Swaps in a minibinder against a DUF374 protein

The target is a DUF374 domain-containing protein from Hyphomonadaceae.

Target sequence: MKSLLRSSAVAAILGRLIWAWMALVAHTVRWTVEVDPAAREAWRENDGIVVASWHSRIMILPVGWIRFIRGWKDRVNRAAMLISLSPDGEAVARAIDHLQLHAVRGSAANKKKRKDKGGARAIAEAARLLKSGSAVCITPDGPRGPAEQVSPGAIMIAQRAGAPIVPYALSITPCWRLKTWDRFIIPFPFTKGAIILGAPIAAPRTADPEALRAELQARLDEATRRADMLCGRKPETATDPSPK

Starting binder sequence: DLEYYINMLIETLEKAKEAAEKIKDKAENFESDEDALMIILNTIDLVAYIIIAKYKIKWIKKEIEKLLQ

This is the structural model for those sequences.
């Protein structure tokens, strides 16, 4: 992307092409969906929900909202995704905005000294959304990993808002797993997928953050295994499938 | 499930119509490079929605065939 007006138009077109791919995937994949009854009730009973899913699944994360949850029309009635900004992240954020989700843009901040002011603003914005009827999707292992390891940021956001955390696992097969730190998934349209919304984890400000982190870690690992099993993906870490 | 697929198809066709109307408006009132960009973006939308609609029609046909069994 080189210059001025041409670069802006190219970025817009790229964002729209990414949107089109994500929309085709969302609407042409045969989804098997499992929603824990407590998760379903959490949308009725709370002012906000933190929804946690692995960074590798970003391109399929909006499917839960697009195809299923927005029709629920509960107290939680909006959706947002917290996106870590980089130049590549802006194209994804544009695609997410066109999917009618709100992209909360984190900082592409210099990690030196400055203490990531953009990150603090994104956390504050997420907390405000969580008090006003939004489900906010976060990727607790991103943007830098390690892959599939929950960081404290997800816990901090939930505790600040007093919002429960719902594990949200997605899988799709076949797909292309990139050779990146998170084995990022490029989904294909016309395939098979699974979506799990697991039981909520209460996150009061008084709870031990490390205990919450460990609980979310365990719940998200299990939900990911279940999603892989339901769509027929073999897990990269061997565990026995429990097909439904 | 039939009702689900029909409702999704209707929503998809409404979005396709909106994209087509925006293309038509910008083509009829074409003045600038911004109008050209809007036509391109809505064409991408239109093509995506047409493909999705065709797929939903395929699933609706399958659901009807089950009911006629």

All structures and binding outcomes here are computed predictions, not laboratory measurements.

1. Problem: Will the target be bound less tightly after D45->Q in the binder's second helix? Solution: Yes, less tightly, by prediction, so D45 stays. The aspartate forms a salt bridge with target R16, hydrogen bonds to target H98 and rests against target W19. With glutamine, no reliable complex emerges, which suggests that a neutral amide cannot stand in for the negative charge.

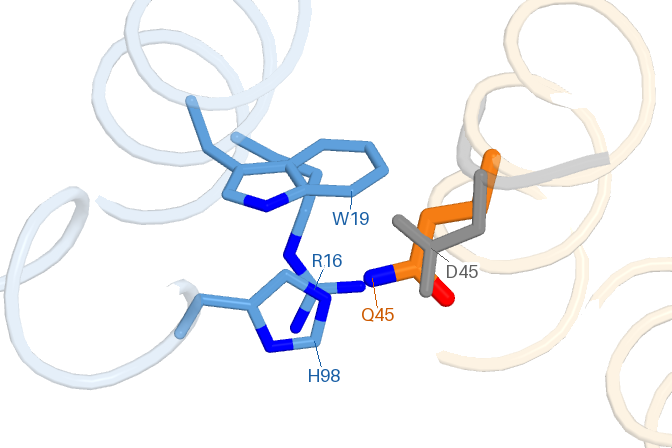
D45->Q overlaid on the earlier pose, with the old side chain gray, the new one orange, and target R16, W19 and H98 blue. The close-ups each come from a single predicted structure, whose polar contacts are dashed; the text follows the consensus of the predictions, so the two can differ.

2. Problem: What is the net effect on binding when the parent sequence, the best design so far, takes L41->W in helix 2? Solution: A predicted net loss, and the swap is dropped. Leucine nestles against target A12, I13 and R16, with a backbone hydrogen bond to the last. The variant's placement is uncertain, perhaps because tryptophan is too bulky to lie so close to the target helix.

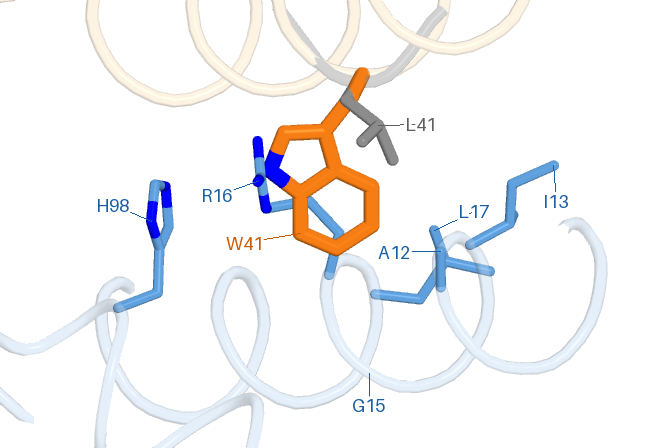
L41->W overlaid on the parent's pose, near target A12, I13 and R16.

3. Problem: Does D45->T in helix 2 compromise recognition of the target? Solution: Yes, predicted recognition is compromised, and D45 again stays. The variant finds no dependable position on the target. Two different neutral side chains now fall short here, pointing to the salt bridge with target R16 as the likely need.

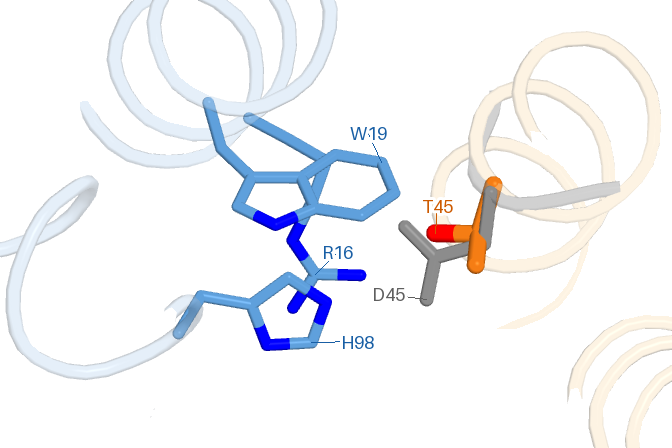
D45->T overlaid on the parent's pose, beside target R16, W19 and H98.

4. Problem: Is the variant with E18->S in helix 1 a stronger binder than the parent sequence, or a weaker one? Solution: Neither; it is predicted to bind about equally, and E18 is retained. Neither glutamate nor serine makes lasting contact with the target, so there is probably little to gain or lose.

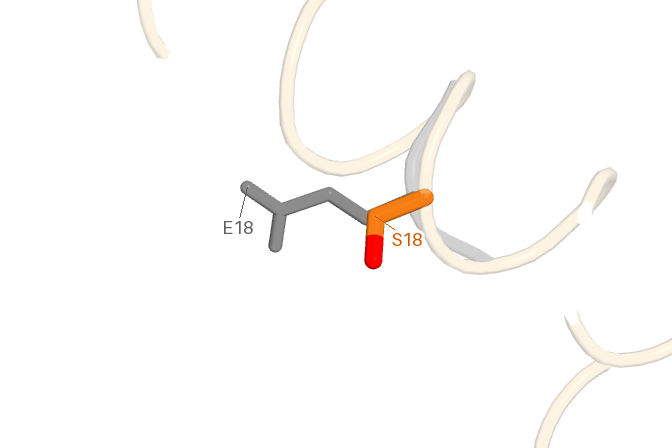
E18->S, with no target residue near enough to show.

5. Problem: Would M8->E in helix 1 make the design bind better or worse than the parent sequence? Solution: Better, by prediction, and E8 is carried forward. Methionine only leans on target R67, whereas glutamate keeps that contact and adds a salt bridge. Binder Y4 also gains contact with target F68. Pairing the arginine's positive charge is the likely benefit.

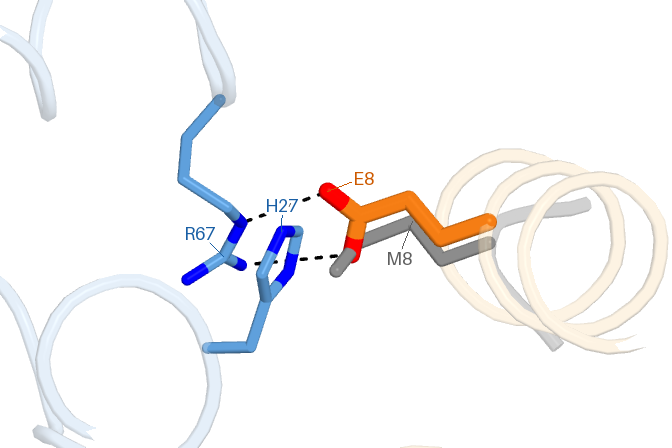
M8->E beside target H27 and R67.

6. Problem: Will the target be bound less tightly after K56->P in helix 2? Solution: Yes, far less tightly in the prediction, so K56 stays. Although close to the like charge of target R67, the lysine lies against target H27 and hydrogen bonds to its backbone and side chain. The proline variant cannot be placed with confidence. Proline cannot donate those bonds and may also distort the helix.

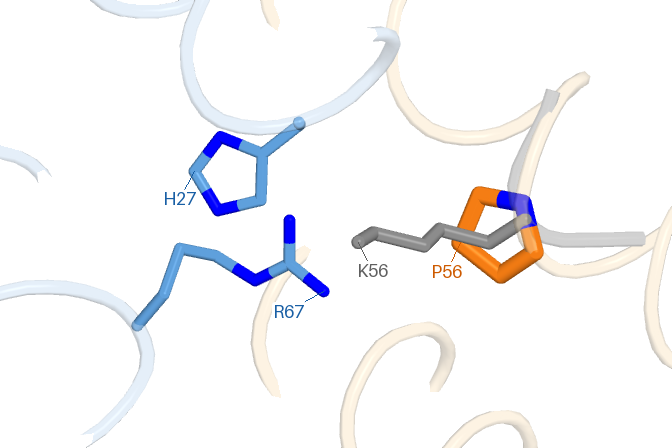
K56->P beside target H27 and R67.

7. Problem: What is the net effect on binding of K62->E in helix 2? Solution: A predicted net gain, and E62 joins the parent sequence. Lysine has no stable partner on the target, while glutamate forms a salt bridge with target R30. That pairing apparently outweighs the loss of a hydrogen bond from binder Y55 to the backbone of target T28.

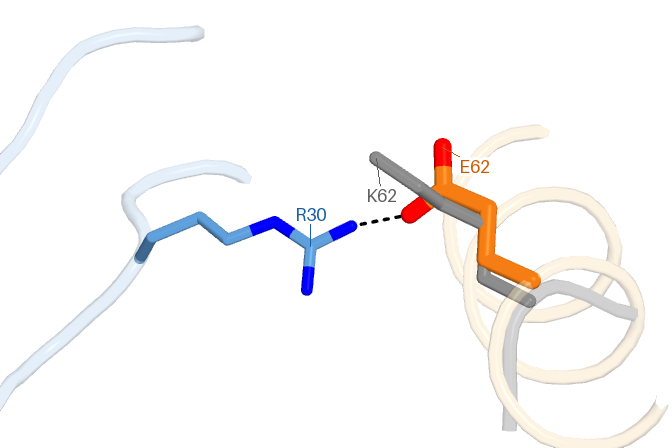
K62->E beside target R30.

8. Problem: Does K56->L in helix 2 compromise recognition of the target? Solution: Yes, predicted recognition suffers severely, and the swap is discarded. No trustworthy binding arrangement appears. Leucine suits helices, so helix distortion alone cannot explain both this result and round 6. The shared cause may be the loss of lysine's hydrogen bond to the backbone of target H27.

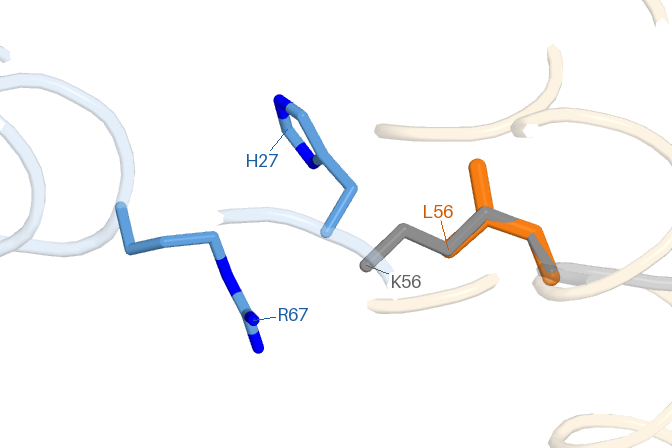
K56->L beside target H27 and R67.

9. Problem: Which better describes the variant with A48->G in helix 2: a stronger binder or a weaker one? Solution: A much weaker one, by prediction, so the parent sequence stands. Alanine's methyl group touches target W19, while the glycine variant has no well-defined place on the target. Removing the methyl probably leaves a gap and makes the helix more flexible.

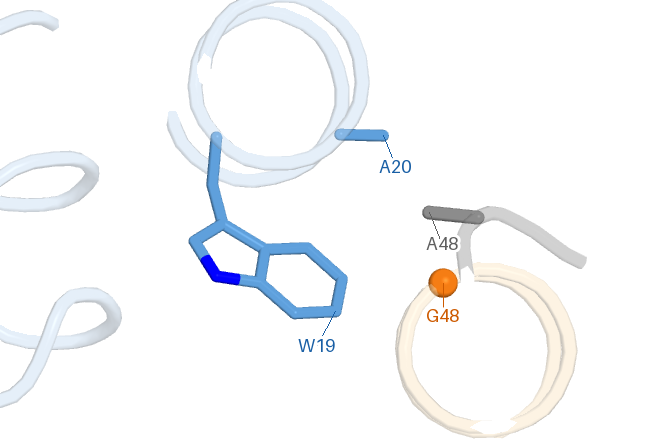
A48->G beside target W19 and A20.

10. Problem: Would the variant with E8->F in helix 1 bind better or worse than the parent sequence? Solution: Worse, as modelled, and E8 stays. Phenylalanine settles against target H27, giving up glutamate's packing and salt bridge with target R67, and binder Y4 loses touch with target F68. As in round 5, a complementary charge seems to serve better than a hydrophobic group.

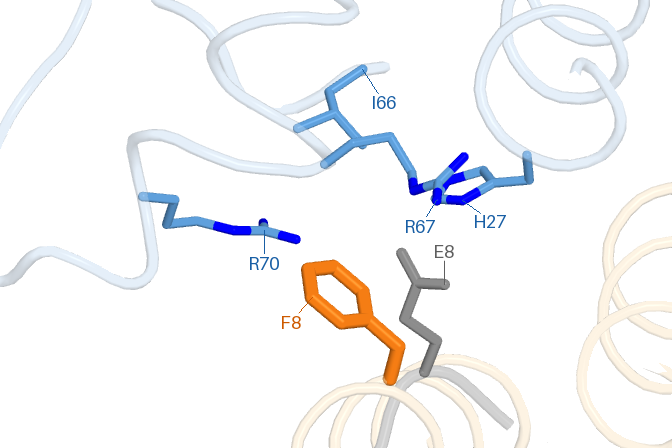
E8->F among target H27, I66, R67 and R70.

11. Problem: Will the target be bound less tightly after I44->E in helix 2? Solution: Yes, predicted binding is far weaker, and I44 is kept. Isoleucine fits against target R16 and L17, whereas the glutamate variant yields no convincing complex. Even with an arginine nearby, this spot appears to need nonpolar packing, and burying a charge is generally costly.

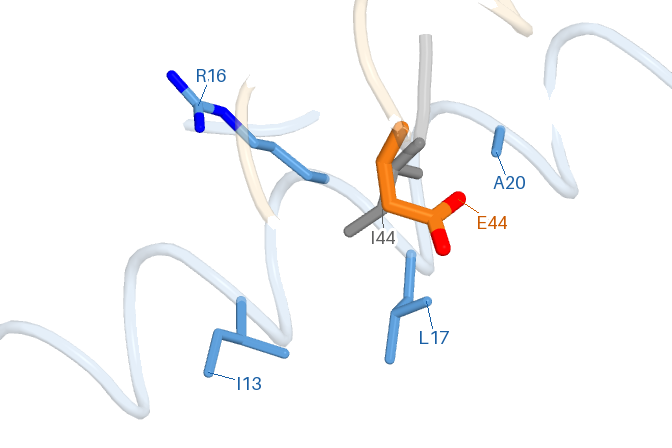
I44->E among target I13, R16, L17 and A20.

12. Problem: What is the net effect on binding of A48->T in helix 2? Solution: A predicted net gain, and T48 is carried forward. Alanine reaches only target W19, but threonine also meets target A20 and L24. Its small, branched side chain seems to fill space that alanine, and glycine even more so, leaves empty.

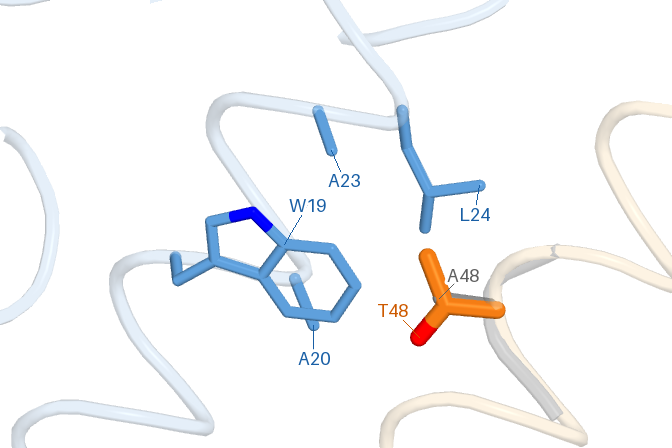
A48->T among target W19, A20, A23 and L24.

13. Problem: Does Y49->Q in helix 2 compromise recognition of the target? Solution: Yes, predicted recognition falls sharply, so Y49 remains. Tyrosine lies against target W19, which glutamine only grazes. A broad aromatic ring probably covers the tryptophan in a way that a flexible polar chain cannot.

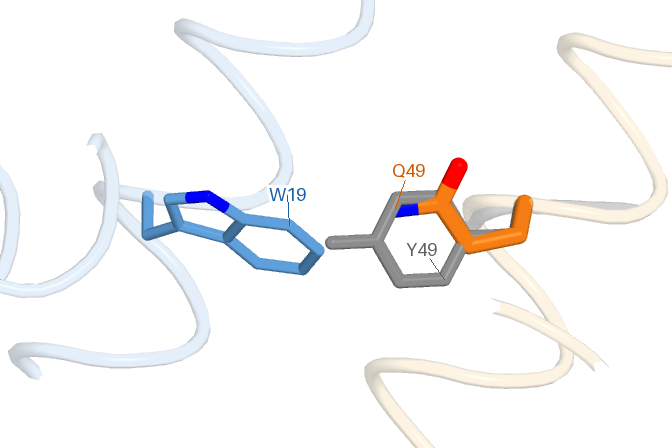
Y49->Q beside target W19.

14. Problem: Does W59->Q in helix 2 give a stronger binder than the parent sequence, or a weaker one? Solution: A far weaker one, by prediction, and W59 stays. Tryptophan spans target T28, V29 and R30, while glutamine holds no persistent contact. Binder Y55 regains its hydrogen bond to the backbone of target T28, but that seems too little to replace the large ring's packing.

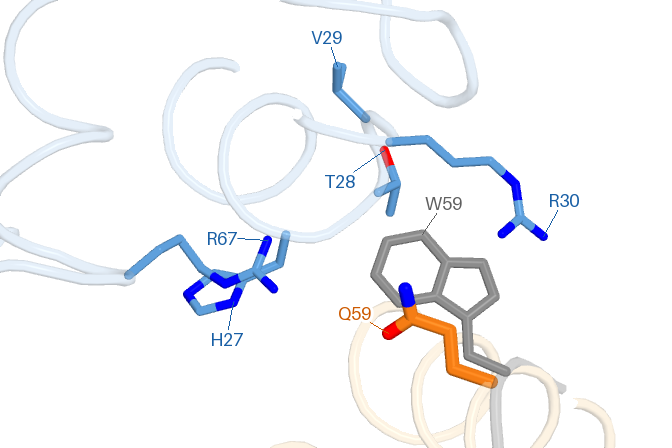
W59->Q near target T28, V29 and R30.

15. Problem: Would the variant with E62->Y in helix 2 bind better or worse than the parent sequence? Solution: Far worse, as modelled, so E62 is kept. Tyrosine gives up the salt bridge with target R30 and finds no steady substitute. Binder W59 also loses contact with target T28, and binder K56 shifts its hydrogen bond from the backbone of target H27 to the side chain, although binder Y55 recovers its bond to the target T28 backbone. With both lysine and tyrosine trailing glutamate, the negative charge probably matters.

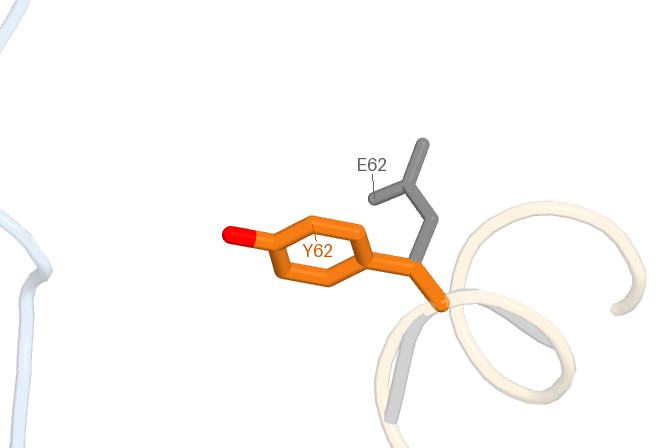
E62->Y with the parent binder overlaid on the variant's pose and no target residue near enough to show.

16. Problem: Will the target be bound less tightly after T48->M in helix 2? Solution: Yes, much less tightly, by prediction, and T48 stays. Methionine still touches target W19 and A20 but misses target L24. Binder I51 also loses that leucine, and binder E8 no longer packs against target R67. The longer side chain may wedge the surfaces apart, which with rounds 9 and 12 suggests a narrow size window.

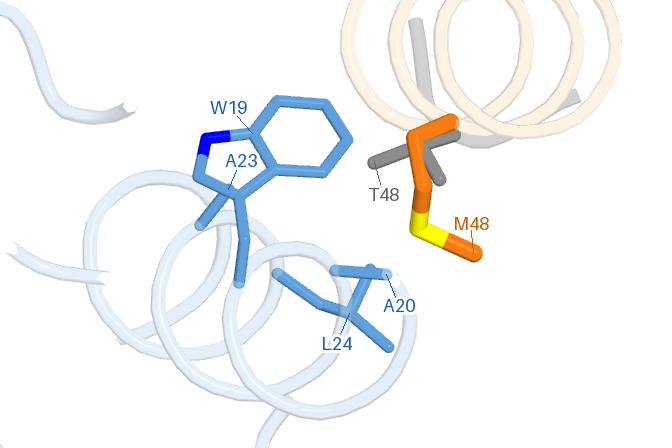
T48->M among target W19, A20, A23 and L24.

17. Problem: What is the net effect on binding of N42->Q in helix 2? Solution: Essentially none is predicted, and N42 remains. Both amides merely brush target R16, so the extra length appears to add nothing useful.

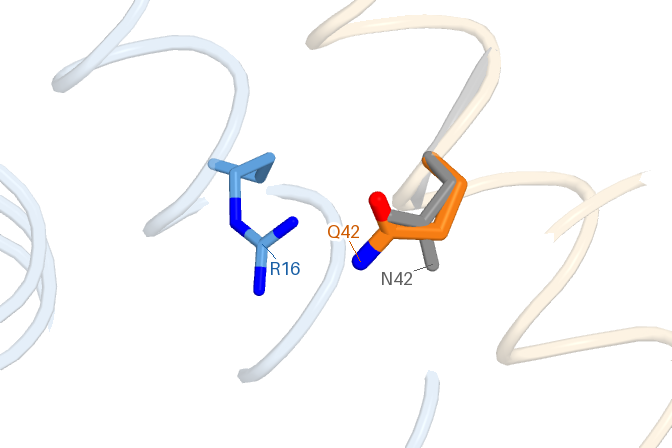
N42->Q beside target R16.

The best design overall carries M8->E, A48->T and K62->E. It is predicted to bind far better than the starting design, and its interface is modelled with confidence.

Final binder sequence: DLEYYINELIETLEKAKEAAEKIKDKAENFESDEDALMIILNTIDLVTYIIIAKYKIKWIKEEIEKLLQ

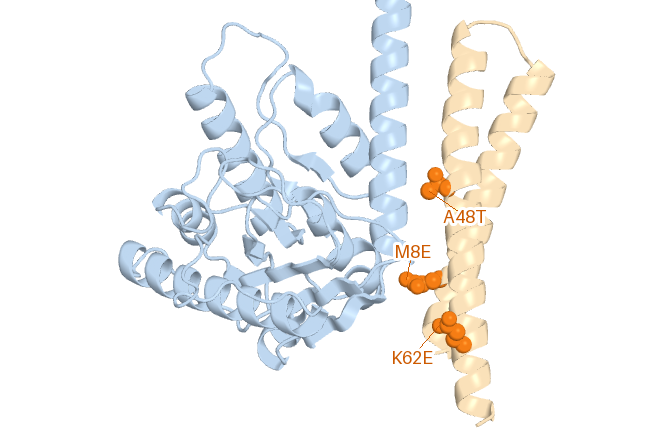
The final complex, with the target pale blue, the binder pale orange, and the side chains from M8->E, A48->T and K62->E as orange spheres.

The predictions favor a binder that lays a largely hydrophobic face of helix 2 along the target and meets nearby arginines with acids. Binder E8, D45 and E62 pair with target R67, R16 and R30, respectively, and each outranks every alternative tried. For packing, they favor aliphatic side chains at binder positions 41 and 44, a small branched threonine at 48, an aromatic ring at 49 against target W19, and tryptophan at 59 across target T28 to R30. Binder position 56 does best with lysine, which hydrogen bonds to target H27. Binder Y4, E11, L37, I51, I52 and Y55 also contact the target, but their preferences are untested.

The predictions argue against removing the three acids' charges, putting a charge at binder position 44, adding much bulk at 41 or 48, shrinking 48 to glycine, trading the rings at 49 and 59 for glutamine, or placing proline or leucine at 56. The swaps tried at binder positions 18 and 42, which have little or no contact with the target, leave predicted binding about the same.